# Side-chain swaps in a minibinder for an organic solvent tolerance-like domain

The target was an organic solvent tolerance-like N-terminal domain-containing protein from Gammaproteobacteria.

Target sequence: MKNILFLLSFISFYSFATTAINISNEDLYIESNKIEILKEKNEIHFLGNLKIANNYMRISAEKAEYNSKNKILNIVGNNAEIISNSSDSNFTGHAKKIIVYNNNSIELSGDAYLENDGIKFKSSSIRFNQKDGRILN

Starting binder: MEIQIVIEGGELIIIVSPPGRVTDPPGADPLNDDDPITTYIDLNRYDVDIDETDDSVKIVATNKDTGDTRTITITLDDDGELNLEEEDDDD

Predicted structure:
Amino acid sequence: MKNILFLLSFISFYSFATTAINISNEDLYIESNKIEILKEKNEIHFLGNLKIANNYMRISAEKAEYNSKNKILNIVGNNAEIISNSSDSNFTGHAKKIIVYNNNSIELSGDAYLENDGIKFKSSSIRFNQKDGRILN
Amino acid sequence: MEIQIVIEGGELIIIVSPPGRVTDPPGADPLNDDDPITTYIDLNRYDVDIDETDDSVKIVATNKDTGDTRTITITLDDDGELNLEEEDDDD
């Protein structure tokens, strides 16, 4: 921790501009104003002007927290927004919170809205498959 | 469960509410702790068939241009909660 913390501290203090990284979970490209690594908690925090992308979707939000142990990405915004990024799907959604799971499912939580090809859903929570925008239980 | 179907602005609107939500008399405060599920379907693009039972709603939307179907099912589970899912097309 102490020796690694010096190196991470050094990078963290100089990274006030937009920073982008790739995370192996779902082949995620993540860009934000600031990145904080909390090794003792197995967490990476992404703060400010959050943009996320993979082959299937793009997300815009305020911040996110990635847990490297369970590979779940928790995203929060005012609102958090998601759109399809694949020719196989045509969806748009928003909620207070988006959760990206490691099994292709995405959860919209808090005033959830999802539109897929002319069919719209409103609920407190909606879970769907990122590959095709189809609703999951 | 309670089902309300409305046509507004060229859309079919299906509002499904859990049974713990009693329709109150006029003038009562809303007892809206329950989580309704609302589906909107563009009637210019889809023909819609709805099949309901005491504890489920099945919505079959057929694309007028392609003939492809989307089947949305809202069910009431044993815990009194609504579950929304979409079936794969069985082409």

All structures and binding effects described here were computed, and none has been tested by experiment.

## The paired strand and neighboring side chains

In round 1, Y46F with N83Y appeared inconsequential for predicted binding, so the starting design remained the template. Binder F46 still rested on target G118 and I119, but lacked the hydroxyl to hydrogen-bond with the target's D117 backbone. Binder D42 also lost its backbone bond to G118, while position 83 only grazed target N137 either way. The ring at 46 may have mattered more than its hydroxyl.

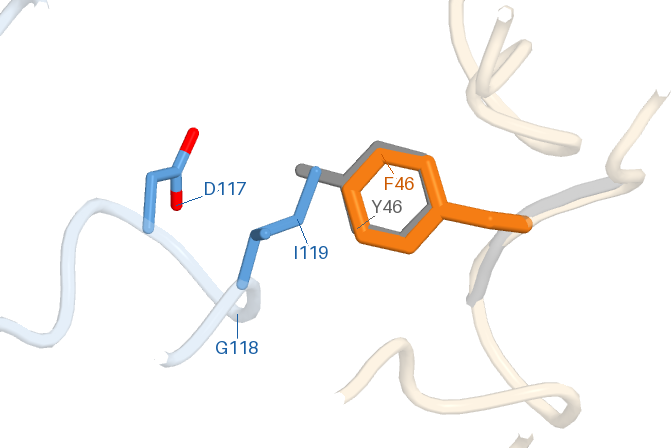
Y46F beside target D117, G118 and I119, with the old side chain gray, the new one orange and target residues blue. In every panel, a dashed line is a polar contact in that particular model; some don't hold up in repeat predictions, and the text doesn't count them.

The Y40D and Y46L form of round 2 was predicted to grip the target far less tightly and was discarded. Binder Y40, on strand 3, had paired backbones with target K120 and lain against K120 and K122. With both aromatic rings gone, no reliable complex emerged, perhaps because the smaller replacements covered too little surface.

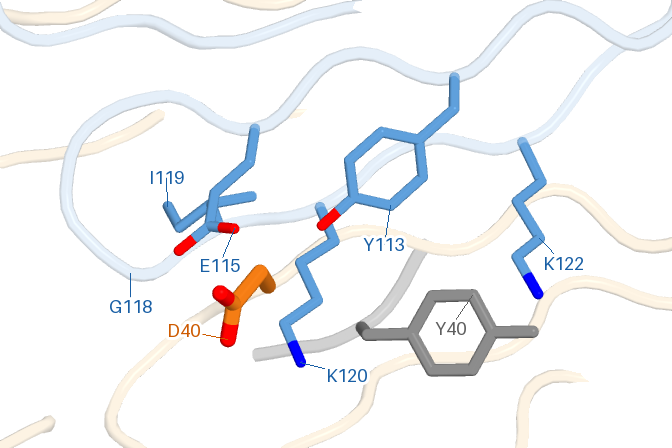
Y40D laid onto the earlier pose, near target K120 and K122.

Round 3 combined D24P and Y40W, with essentially no effect on affinity expected, and the template stood. Binder W40 kept the tyrosine's contacts and also reached target F121, suggesting room for a larger ring. Loop position 24 stayed out of steady contact.

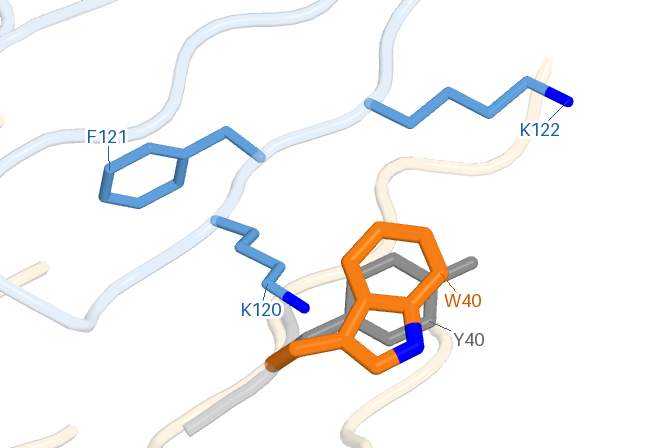
Y40W beside target K120, F121 and K122.

Given R70T and D89W in round 4, the model expected diminished binding, and neither swap was kept. Binder R70, on strand 6, had hydrogen-bonded to the target's N116 backbone and leaned on N116 and I119. The short threonine only brushed I119. Position 89 skimmed target R134 before and after, so lost reach at 70 seemed the likelier cause.

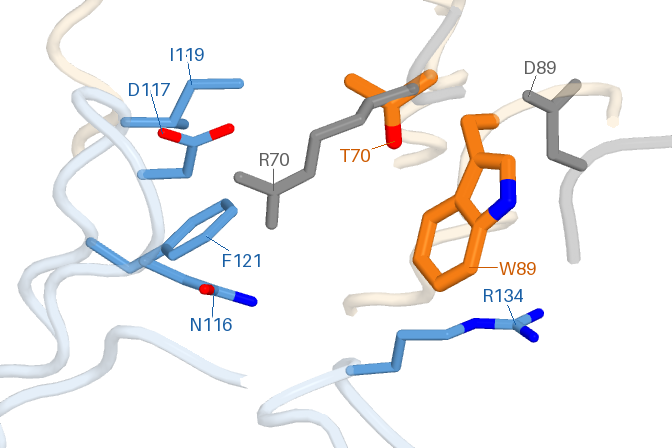
R70T and D89W, with target N116, I119 and R134.

## The hydrophobic patch and its borders

In round 5, Y40F with I72G appeared severely detrimental to predicted binding and was rejected. Binder F40 preserved the tyrosine's contacts. On strand 6, however, I72 had nestled against target I119 and F121, and glycine left nothing there. The backbone bond from binder D42 to target G118 also vanished. A cavity over the hydrophobic patch was a plausible explanation.

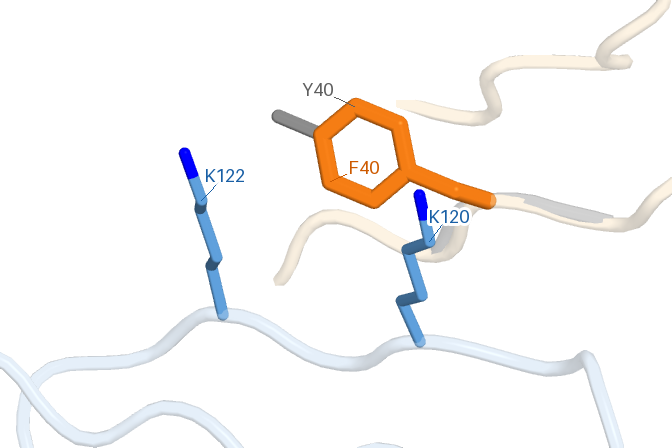
Y40F beside target K120 and K122.

The I72K and L84K form of round 6 was modeled to hold the target far more weakly and was dropped. Binder I72 and L84 had together covered target I119, F121 and I135. The variant had no dependable binding arrangement, probably because burying charged lysines among nonpolar groups is costly.

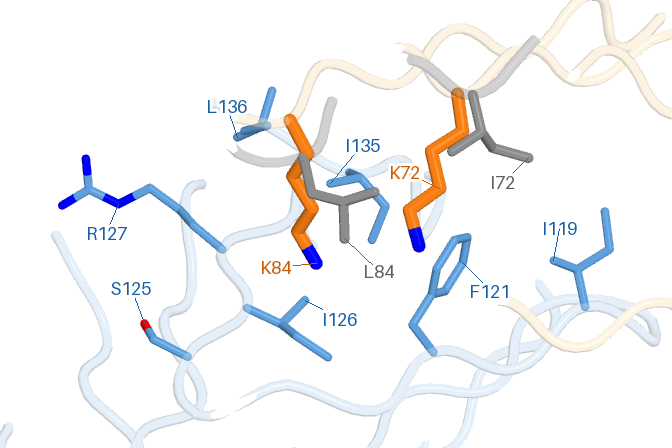
I72K and L84K laid onto the earlier pose, near target I119, F121 and I135.

For round 7, Y40P with E86D, the predicted effect on affinity was strongly detrimental, leaving the template unchanged. The model could not place this variant with confidence. Proline lacks an amide hydrogen and may have broken the pairing of binder strand 3 with target K120. The second swap shortened binder E86 on strand 7, which had bonded to the target's I135 backbone and lain against R134 and I135.

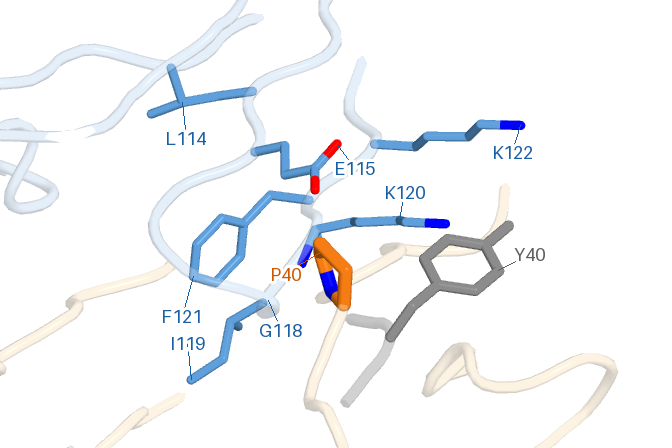
Y40P laid onto the earlier pose, near target K120, F121 and K122.

Given Y40F and E86Y in round 8, the model expected greatly diminished binding, and both were set aside. No trustworthy complex formed. Since F40 had kept its contacts in round 5, suspicion fell on binder position 86, where a bulky ring may not have reproduced glutamate's fit against target I135.

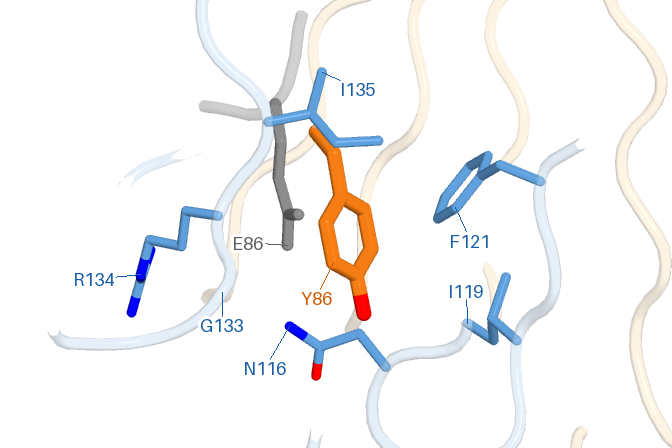
E86Y near target G133, R134 and I135.

## The polar rim and the flanking strands

In round 9, N32A with T38Q appeared beneficial to predicted binding, and this variant became the template. Binder Q38 retained the backbone bond to target K122, and its longer side chain now also lay against that lysine. Loop position 32 made no lasting contact in either form. The added packing may explain the gain, although neither swap was tested alone.

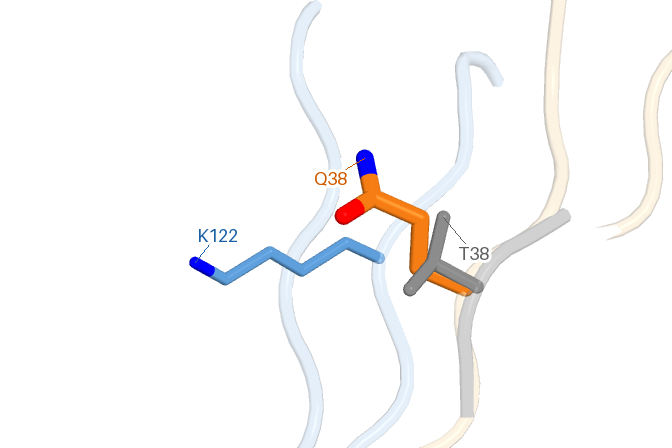
T38Q beside target K122.

The L84N and E85K form of round 10 was predicted to grip less tightly than the new template and was not adopted. The polar N84 on binder strand 7 still met target I135 but no longer reached F121. K85 touched target N137 without the glutamate's hydrogen bond, and binder E86 lost a hydrogen bond to the I135 backbone. Both packing and polar anchoring seemed to suffer.

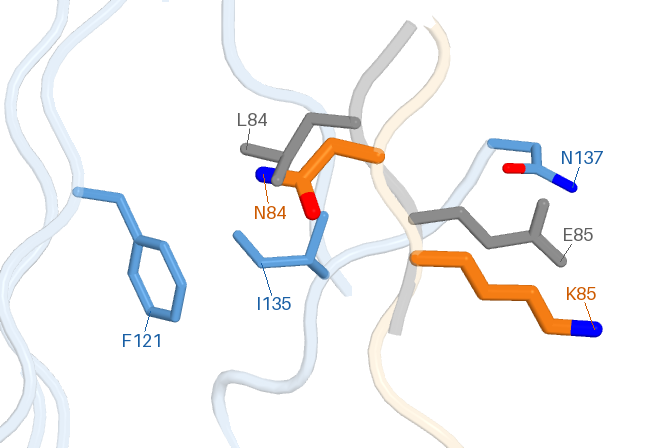
L84N and E85K, with target F121, I135 and N137.

Round 11 paired D42Y with R45H, and the computed effect on affinity was sharply detrimental, so the template stayed. Binder D42 had paired backbones with target G118, and loop residue R45 had formed a salt bridge with target D117. The variant found no convincing position. Histidine, shorter and mostly neutral, would replace that bridge poorly, though the bulky tyrosine could also have interfered.

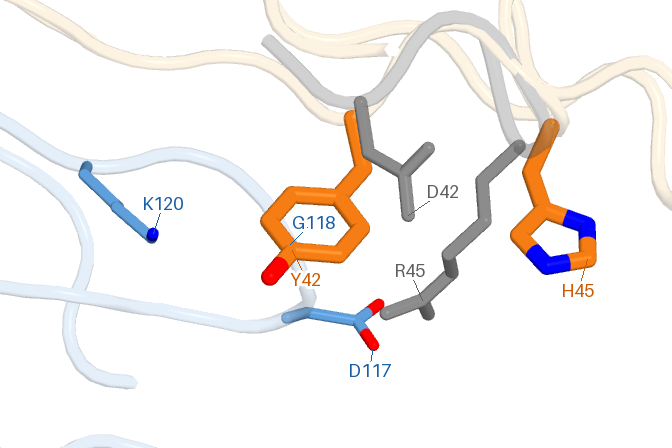
D42Y and R45H laid onto the earlier pose, near target D117, G118 and K120.

Given R45L and E86R in round 12, the model expected much weaker binding, and the pair was abandoned. In this template, binder E86 formed a salt bridge with target R134, as R45 did with target D117. Removing one charge and reversing the other left no credible complex, consistent with a need for complementary charges.

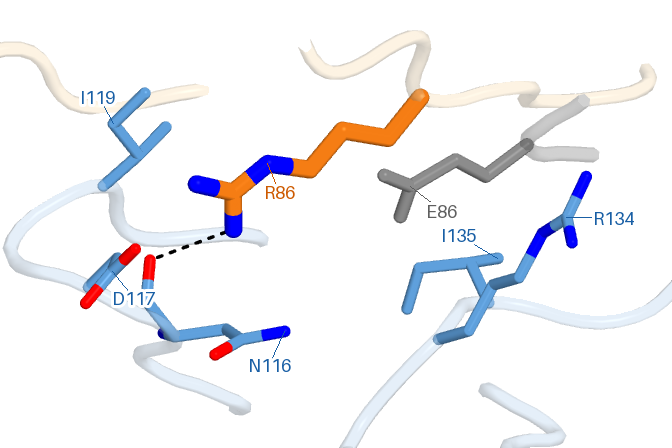
E86R near target R134 and I135.

In round 13, E11D with Q38M appeared detrimental to predicted binding and was not retained. Binder E11, on strand 2, had formed a salt bridge with target K120, which the shorter aspartate scarcely reached. M38 kept the backbone bond to target K122 but lost glutamine's packing, suggesting that length alone was insufficient there.

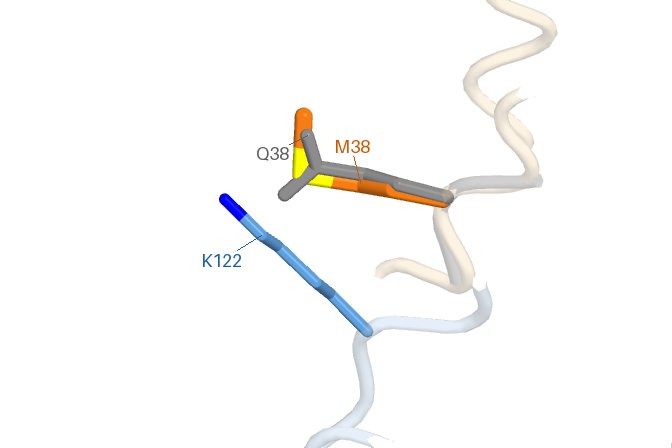
Q38M beside target K122.

## The site around target R134

The E86D and D89L form of round 14 was computed to grip far less tightly and was discarded. Both original binder acids had formed salt bridges with target R134, and both bridges disappeared. D86 still touched target I135 and hydrogen-bonded to its backbone, but the backbone-to-backbone pairing was gone, and L89 made no stable contact. Keeping the charge at 86 apparently did not make up for these losses.

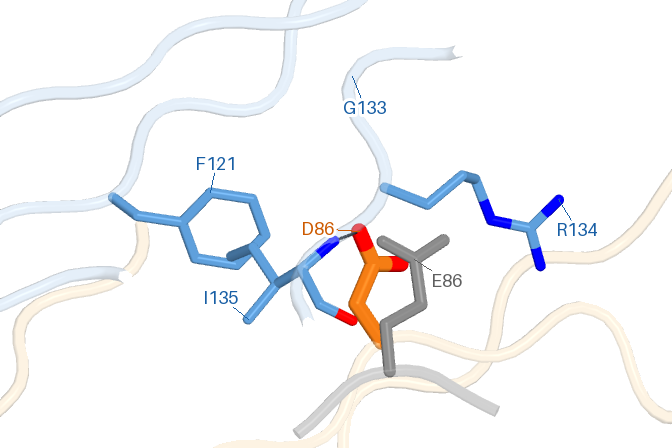
E86D near target R134 and I135.

For round 15, R45N with E86K, the expected effect on affinity was heavily detrimental, and the template held. No well-defined complex remained. As in round 12, the binder had lost its positive charge opposite target D117 and gained one opposite target R134, probably trading attraction for repulsion.

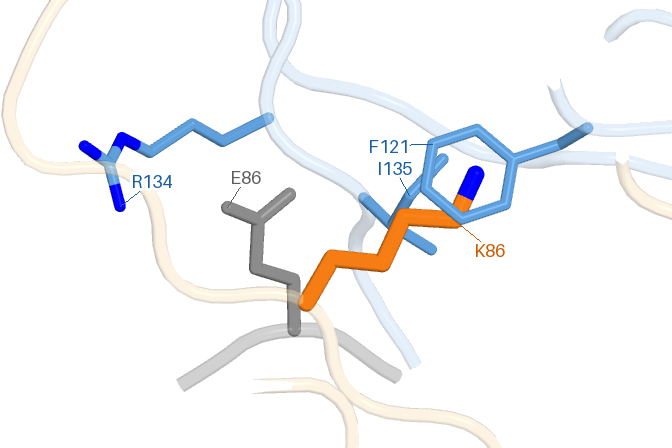
E86K laid onto the earlier pose, near target F121, R134 and I135.

Given L31P and D88W in round 16, the model expected improved binding, and this variant became the template. Binder D88, on strand 7, had made no steady contact, whereas W88 settled against target D132 and R134. Loop position 31 had no consistent contact before or after. Binder E86 gave up its salt bridge to R134, and R70 its packing against target N116. The broad indole surface may have outweighed those losses, though a contribution from the proline could not be excluded.

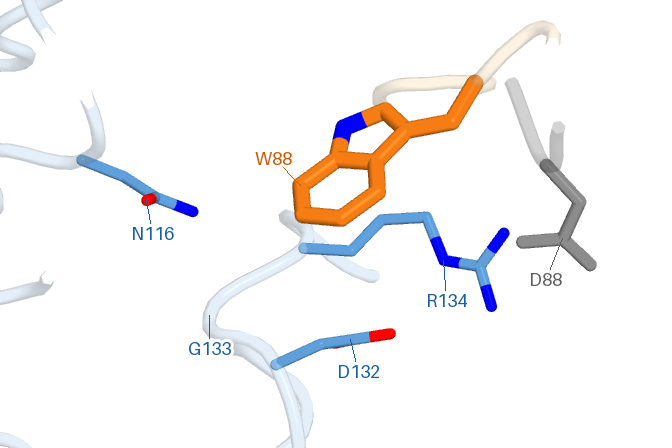
D88W with the old binder laid onto the new pose, near target D132, G133 and R134.

## The assembled interface

The best design was that of round 16, carrying L31P, N32A, T38Q and D88W. It had a confidently modeled interface and was predicted to bind better than the start.

Final binder: MEIQIVIEGGELIIIVSPPGRVTDPPGADPPADDDPIQTYIDLNRYDVDIDETDDSVKIVATNKDTGDTRTITITLDDDGELNLEEEWDDD

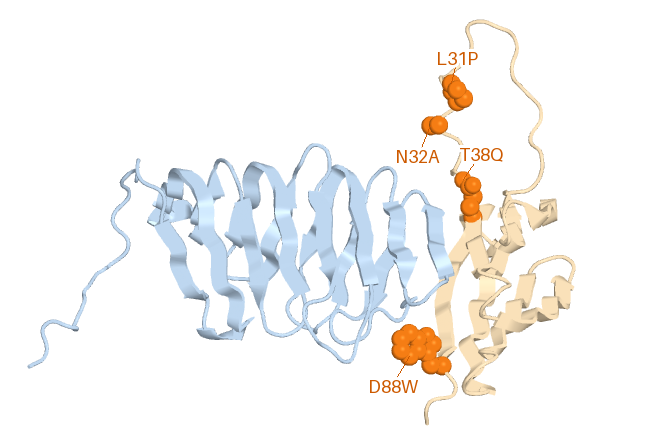
The final complex, with the target pale blue, the binder pale orange and side chains differing from the start as orange spheres.

Because every round changed two residues, the preferences at single positions remained inferences. The predictions favored backbone pairing from binder positions 38, 40 and 42 to target K122, K120 and G118, and from 86 to I135. Between these strands, they favored nonpolar I72 and L84 over target I119, F121 and I135, with aromatic rings at binder positions 40 and 46.

At the rim, they favored long polar side chains on the binder: E11 for target K120, R45 for D117, R70 for the N116 backbone and Q38 against K122. Tryptophan at 88 suited target D132 and R134. Glutamate was the safest choice at 86, since every variant that replaced it fared far worse.

The predictions argued against glycine or polar residues over the hydrophobic patch, proline in the paired strand, shortened rim side chains and positive charge facing target R134.